Side-chain replacements in a minibinder for a Corynebacterium AMIN-like domain protein

The target was an AMIN-like domain-containing (lipo)protein from Corynebacterium.

Target sequence: MIPIGMIVGNYDDYDQVTINFAGTNTPEWTAEYIDNPTQQGSGRPIKYDGDHALNLYIKNVAMPFEVGRDDPNLSPVPGIGSAVSEVRSGGTFEGQAQFVIGLKDSKHPYKVHTEQNPTRLIIDVQH

Starting binder sequence: RKRVYINQRSPFFETGAEVVAYVREFGYPDAVEAHLVSATPDAQTYDVIFADGDIRRFRFIRAKRR

Computed backbone of the complex, before any changes:
């Protein structure tokens, strides 16, 4: 599977980040707060908009050309609510995609789950 | 107002039908209709109607091509 888009929603009690995937696999993910995130492989800093960064790592990700797709547009998406300031791609290295969610003010509580049809990883960030 | 707002990057659309098709592919399979709210050089905003009657406001940020 490959990531194909990022969405930020503003709901009553949480901001929601959605990572959309092409493919039918269930995403395997980890998430942790790392305020000074770095690119996988190179170690270069990833700049983000926000006071804290929630880092997502998704395994078993292919490169777009490996599945016959053009490179997706994964340019940063600004937040539209009170918790998420932006979401951006950190790229894919050795089958692991990285995303950085910039958060406003504090390290907000969050929950992560997956949905299918279409495949997506969903992060609910509490206000 | 407590309207649900959804932000994402996309191509620009000419019709509500194009918006529905795109939104269905990118995370919202129960979208049924879309209506243009506003457009600027940088973004288009649509109200998207869902099968259950829910309405959410989508802001589509112009994808850069330079």

No binding was measured in this work, and every structure and outcome is a computed prediction.

The binder bearing Arg9Tyr and Phe26Trp was predicted to engage the target less tightly than the baseline, at this point the starting design. Arg9, in the binder's first strand, had hydrogen-bonded to the backbone of target Ser75 and Pro76 and rested against Ser75 and Val77. Phe26, in the first helix, had lain against target Ile4 and Asn20. The variant could not be placed reliably on the target. Tyrosine lacks the flexible reach of arginine, and tryptophan needs more room than phenylalanine, so either replacement could have been responsible.

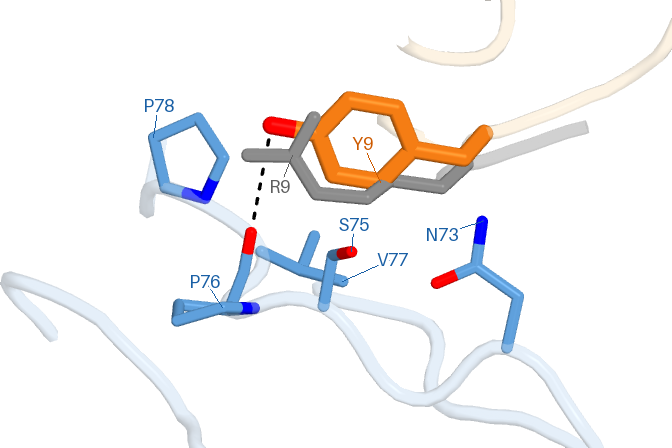
Arg9Tyr is shown with the old side chain in gray, the new one in orange, and target Asn73, Ser75, Pro76, Val77 and Pro78 in blue. The close-ups each come from a single predicted structure, whose polar contacts are dashed; only those that persist from model to model count as bonds in the text.

Ile61Asn was a predicted regression from the baseline. Ile61, in the binder's fourth strand, had sat against the ring of target Pro78, and with asparagine there the binding arrangement became uncertain. A proline ring offers a largely nonpolar surface, which a short, polar amide probably covered poorly.

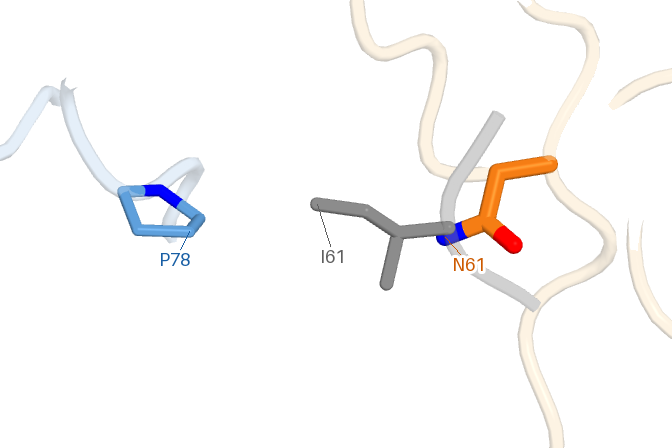
Ile61Asn is shown with target Pro78.

The Ala63Asn variant looked like a far better binder than the baseline in the model. Ala63, in a binder loop, had only grazed target Asn73, whereas Asn63 both lay against it and formed a hydrogen bond with it. An amide can donate and accept hydrogen bonds, which makes one asparagine a natural partner for another, and the added contact plausibly contributed to the gain. This variant became the baseline.

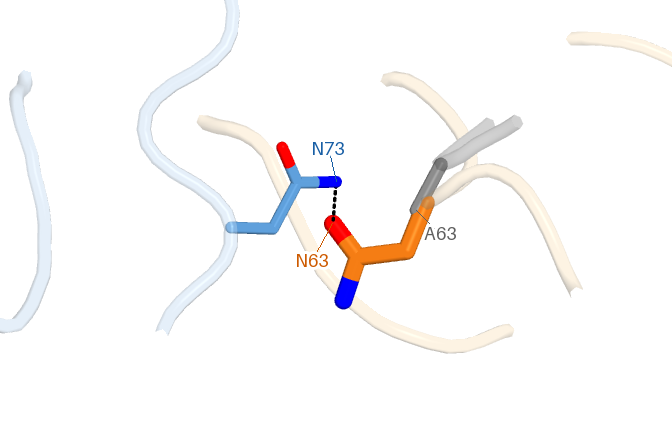
Ala63Asn is shown with target Asn73.

For Lys2Arg, binding was expected to hold at about the baseline level. Lys2, in the loop at the binder's amino terminus, had made only glancing contact with target Asp12. Arg2 hydrogen-bonded to the backbone of target Tyr11 and Asp12, lay against Asp12, and bonded to it through its own backbone as well. Polar contacts on a flexible end may gain little over contacts with water, and the replacement was not kept.

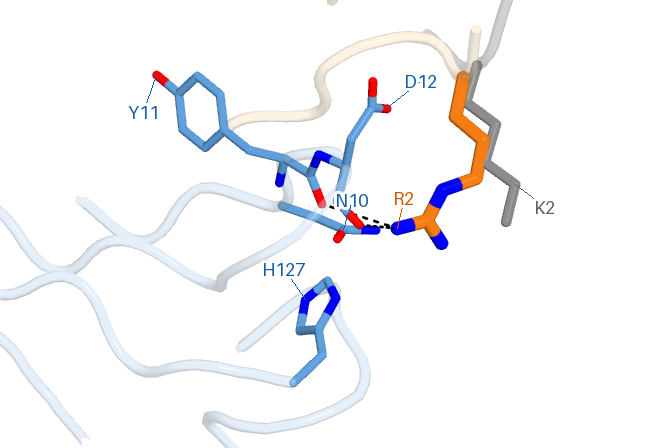
Lys2Arg is shown with target Asn10, Tyr11, Asp12 and His127.

With Ile6Leu, modelled binding dropped. Ile6, in the binder's first strand, had rested on target Tyr11, while Leu6 lay against target Ile7 and Gly9 instead. Binder Arg9 also lost its contact with target Val77. The two side chains are equal in size, but isoleucine branches closer to the backbone and favors strand geometry, so the change of shape may have disturbed the seating of this strand. The baseline retained Ile6.

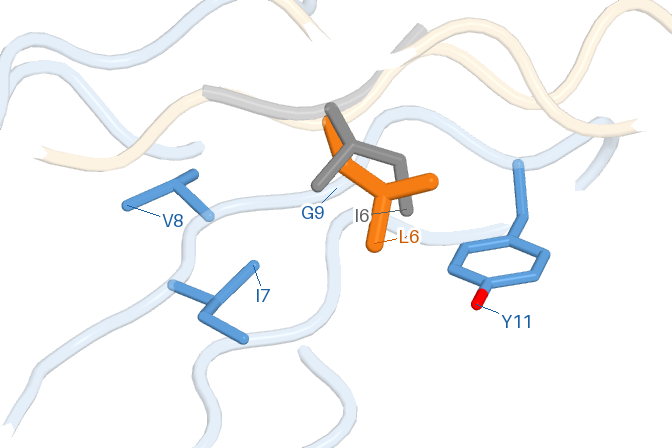
Ile6Leu is shown with target Ile7, Val8, Gly9 and Tyr11.

For Glu25Asp, the computed verdict was strongly unfavorable. Glu25, in the binder's first helix, had just brushed target Pro118, yet shortening it by one methylene group left no dependable model of the complex. So faint a contact did not explain the result. Aspartate is less suited to helices than glutamate and may have unsettled the helix that carried Phe26.

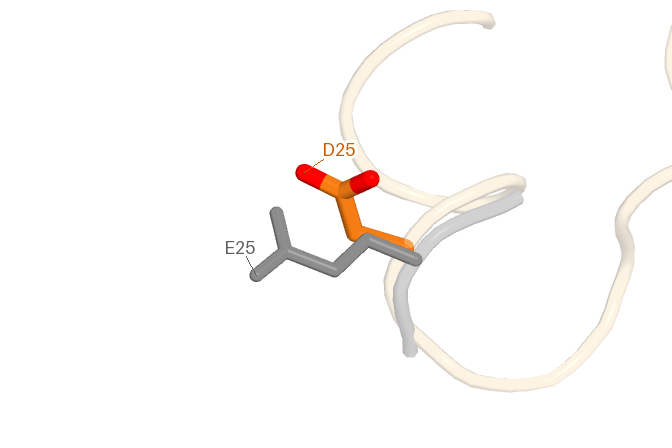
Glu25Asp is shown, with no target residue near enough to be drawn.

The binder bearing Gln8Glu was predicted to engage the target far less tightly than the baseline. Gln8, in the binder's first strand, had lain against target Ile7, and with glutamate the binder found no well-defined position on the target. The replacement kept nearly the same shape while adding a negative charge. The likely penalty was that of drawing a carboxylate out of water to sit beside a hydrocarbon side chain.

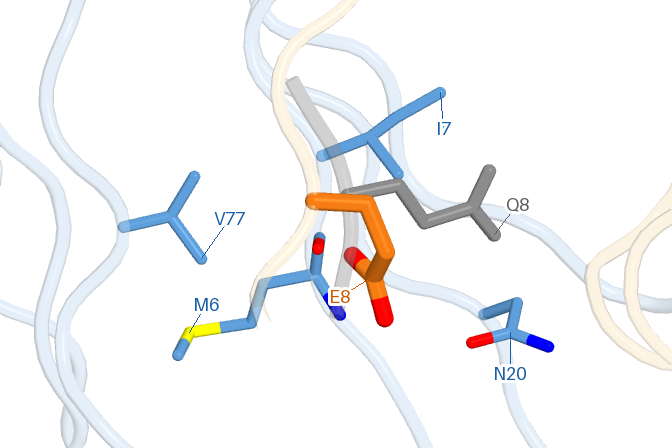
Gln8Glu is shown with target Met6, Ile7, Asn20 and Val77.

Arg56Asn was a large predicted regression from the baseline. Arg56, in the binder's fourth strand, had hydrogen-bonded to target Tyr11, and the variant gave no trustworthy bound structure. Asparagine was probably too short to reach the same partner. It also removed a positive charge facing an acid-rich target, and either loss could have mattered.

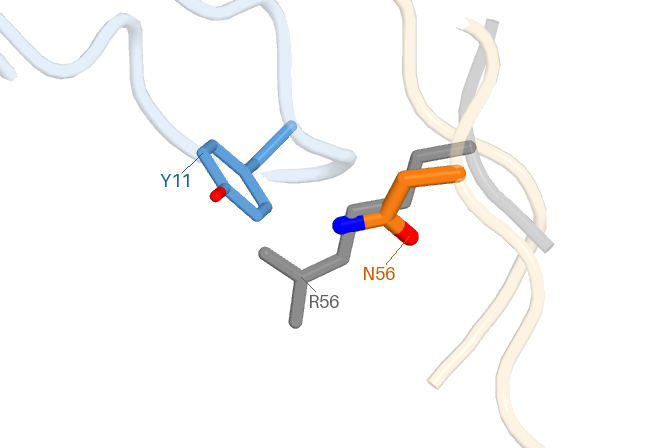
Arg56Asn is shown with target Tyr11.

The Gln8Met variant looked like a better binder than the baseline in the model. Met8 lay against target Ile7, as glutamine had. Elsewhere, binder Phe26 gained a hydrogen bond from its backbone to target Asn20 and renewed its contact against that residue, while binder Pro29 lost touch with target Pro118. Methionine, glutamine and glutamate are similar in length, so their order of preference suggested that polarity was decisive: beside Ile7, nonpolar was best, neutral polar was tolerated and negatively charged was worst. Met8 joined Asn63 in the baseline.

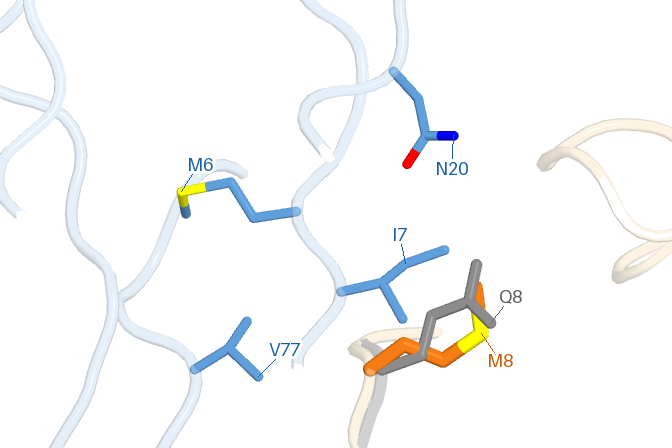
Gln8Met is shown with target Met6, Ile7, Asn20 and Val77.

For Arg9Lys together with Pro29Leu, binding was expected to rise. Binder Arg9 had lain against target Ser75 and bonded to the backbone of Ser75 and Pro76. Lys9 kept the bond to the Pro76 backbone and hydrogen-bonded to Ser75 itself. In a binder loop, Leu29 lightly touched target Asn117 and Pro118, where proline had no longer made any lasting contact. Binder Phe26 gained a contact with target Ile7, and binder Asn63 lost its hydrogen bond to target Asn73. The compact amine of lysine may have suited the target loop, or leucine may have let the neighboring helix settle, but this variant could not separate the two. Both replacements entered the baseline.

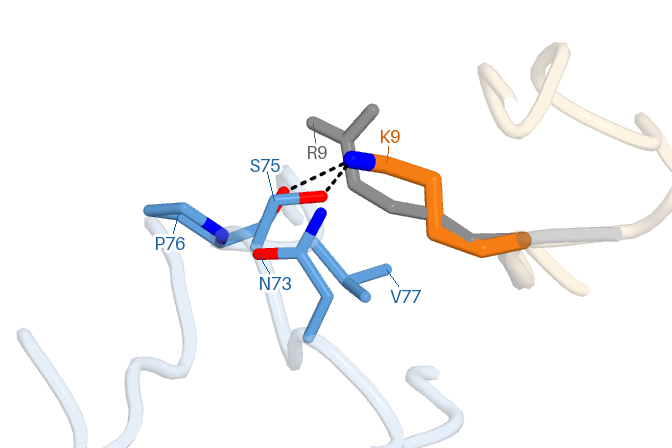
Arg9Lys is shown with target Asn73, Ser75, Pro76 and Val77.

With Asn7Gln, modelled binding held roughly steady. In the binder's first strand, either residue paired backbone to backbone with target Val8, hydrogen-bonded to the backbone of Pro78 and lay against Ile80. The site evidently had room for an amide one methylene group longer, but drew no benefit from it, and Asn7 stayed.

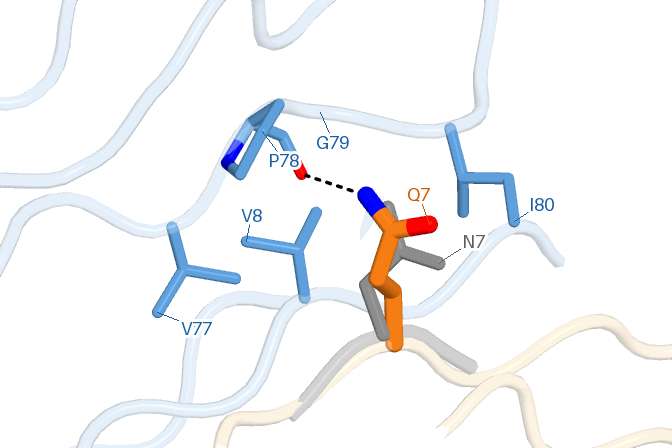
Asn7Gln is shown with target Val8, Val77, Pro78, Gly79 and Ile80.

For Asn7Gln combined with Lys9Arg, the computed verdict was unfavorable. Binder Gln7 again preserved the contacts of asparagine. Arg9 returned to lying against target Ser75 and bonding to the backbone of Ser75 and Pro76, giving up lysine's mode of bonding to Ser75, and binder Asn63 gained a contact with target Asn73. Because Asn7Gln alone had been neutral, the decline pointed to arginine and supported lysine as the better fit at position 9. The baseline was unchanged.

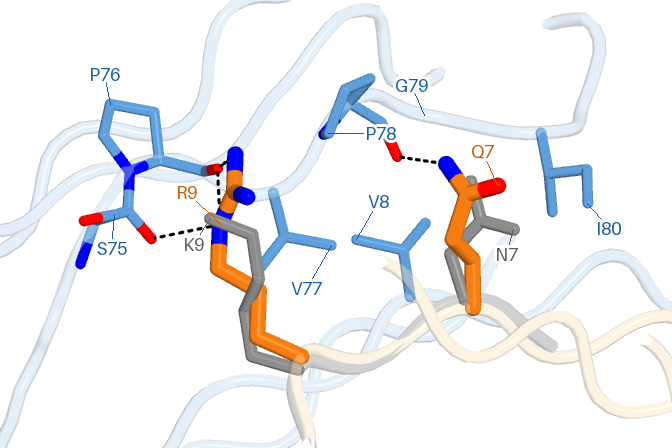
Asn7Gln and Lys9Arg are shown with target Val8, Ser75, Pro76, Val77, Pro78, Gly79 and Ile80.

The binder bearing Phe50Tyr was predicted to engage the target less tightly than the baseline. Neither residue, in the binder's third strand, made sustained contact with the target, so the interface offered no explanation. The added hydroxyl group may have been hard to accommodate within the binder's own fold, and phenylalanine was kept.

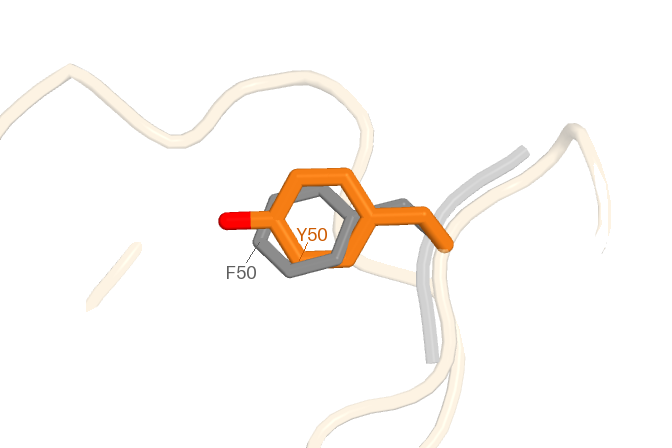
Phe50Tyr is shown, with no target residue near enough to be drawn.

Lys64Pro brought essentially no predicted change from the baseline. Lys64, in the loop at the binder's carboxyl terminus, had had no regular partner on the target, and Pro64 only skimmed target Ser75. Neither the lost charge nor the stiffer backbone appeared to matter much, and the replacement was not adopted.

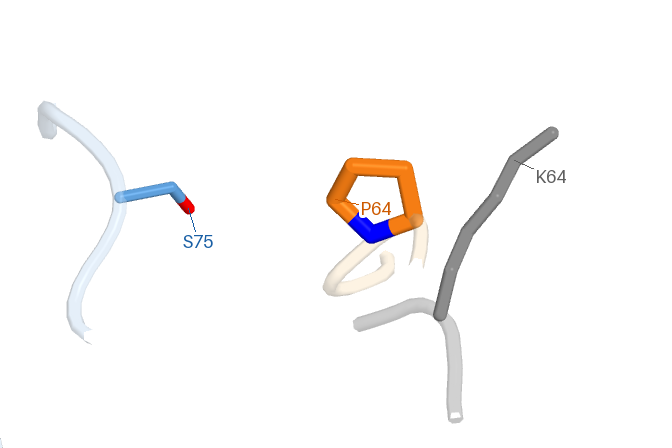
Lys64Pro is shown with target Ser75.

The Arg65Pro variant looked like neither a better nor a worse binder than the baseline in the model. Position 65 lay in the same binder loop and made no persistent contact with the target as either arginine or proline. This end of the chain seemed to contribute little to recognition, and Arg65 remained.

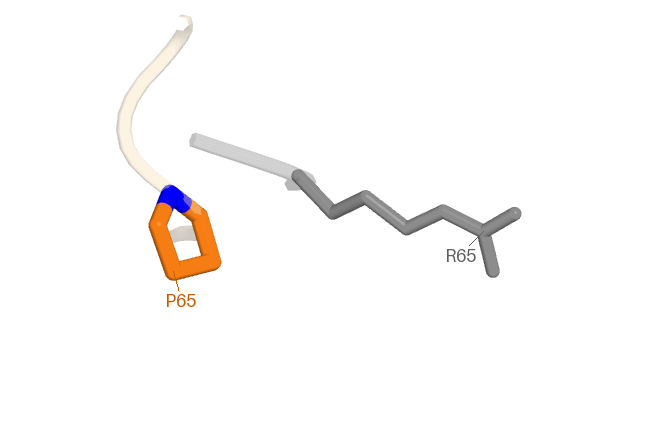
Arg65Pro is shown, with no target residue near enough to be drawn.

For Ile61Leu together with Lys64Pro, binding was expected to hold about level. Binder Leu61 covered target Pro78 as isoleucine had, and the previously unengaged position 64, now proline, rested against target Ser75. The backbone of binder Lys2 lost a hydrogen bond that it made to target Asp12 in the baseline. Set beside the result for Ile61Asn, this suggested that Pro78 needed a nonpolar partner but was indifferent to its branching. Neither replacement was carried forward.

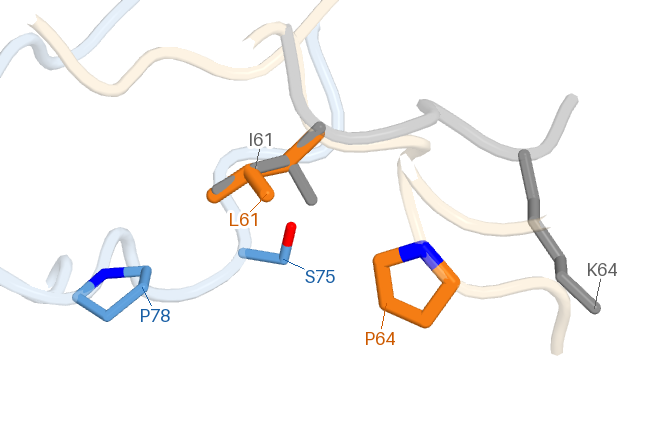
Ile61Leu and Lys64Pro are shown with target Ser75 and Pro78.

With Asn7Gln and Arg65Pro combined, modelled binding stayed about the same. Binder Gln7 maintained the contacts with target Val8, Pro78 and Ile80, and position 65 remained unengaged. Binder Lys2 exchanged its backbone hydrogen bond to target Asp12 for simple contact with that residue. Two replacements that had been neutral separately were also neutral together, and the baseline stood.

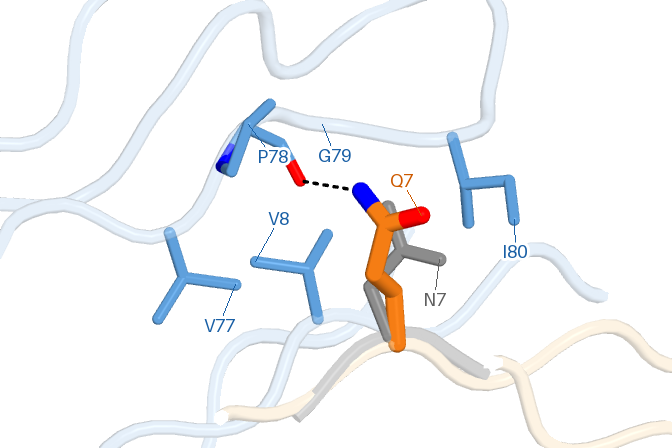
Asn7Gln is shown with target Val8, Val77, Pro78, Gly79 and Ile80.

For Arg3Leu together with Arg59His, the computed verdict was unfavorable. Position 3, in the binder's amino-terminal loop, only grazed target Asn10 with either side chain. Arg59, in the fourth strand, had lightly touched target Pro78, and His59 did not keep that contact. Binder Arg56 regained a hydrogen bond to target Tyr11 that had lapsed in the baseline, while binder Lys2 lost its backbone bond to target Asp12. That bond had been lost before without penalty, so the contacts explained little. Removing two positive charges may have weakened attraction to the acidic target, but neither replacement could be singled out, and both were set aside.

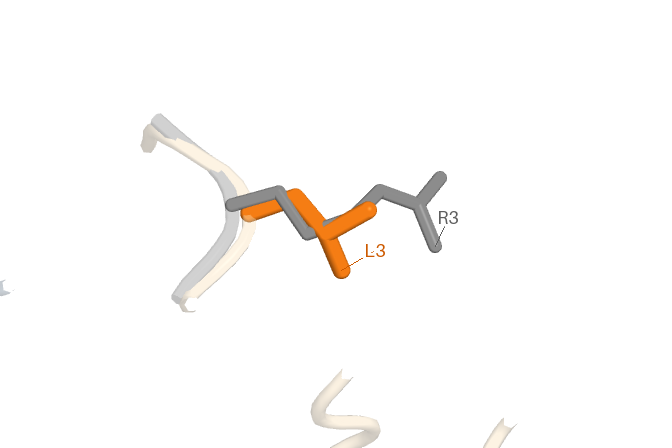
Arg3Leu is shown, with no target residue near enough to be drawn.

The best design overall carried Gln8Met, Arg9Lys, Pro29Leu and Ala63Asn. It was predicted to bind far better than the starting design, and its interface was modelled with confidence.

Final binder sequence: RKRVYINMKSPFFETGAEVVAYVREFGYLDAVEAHLVSATPDAQTYDVIFADGDIRRFRFIRNKRR

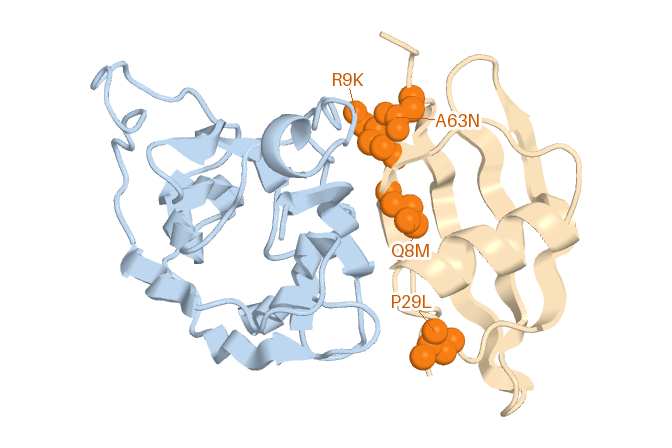
The whole final complex is shown with the target in pale blue, the binder in pale orange, and the side chains that differ from the start as orange spheres.

Taken together, the predictions favored a binder whose first strand paired with a target strand, through backbone hydrogen bonds from binder Tyr5 to target Asn10 and from binder Asn7 to target Val8. Both binder residues also lay against target Ile80, and either asparagine or glutamine served at position 7. Target Ile7 was best met by nonpolar and aromatic side chains, namely binder Met8, Phe26 and Tyr28, with Phe26 also reaching target Ile4 and Asn20. Binder Val4 covered target Tyr11. Along the target loop from Asn73 to Pro78, the preferred binder residues were lysine at position 9 for hydrogen bonds to Ser75 and Pro76, isoleucine or leucine at 61 against Pro78, and asparagine at 63, although its bond to Asn73 did not persist. Leu29 was retained without evidence of a benefit of its own.

The predictions disfavored a negative charge at binder position 8, a short polar side chain at 61, and the shortening of Glu25 or Arg56. They also weighed against Ile6Leu and Phe50Tyr, conservative as those appeared, and against the pairs Arg9Tyr with Phe26Trp and Arg3Leu with Arg59His. Replacements at binder positions 2, 64 and 65 were tolerated but brought no predicted gain, even where they added contacts.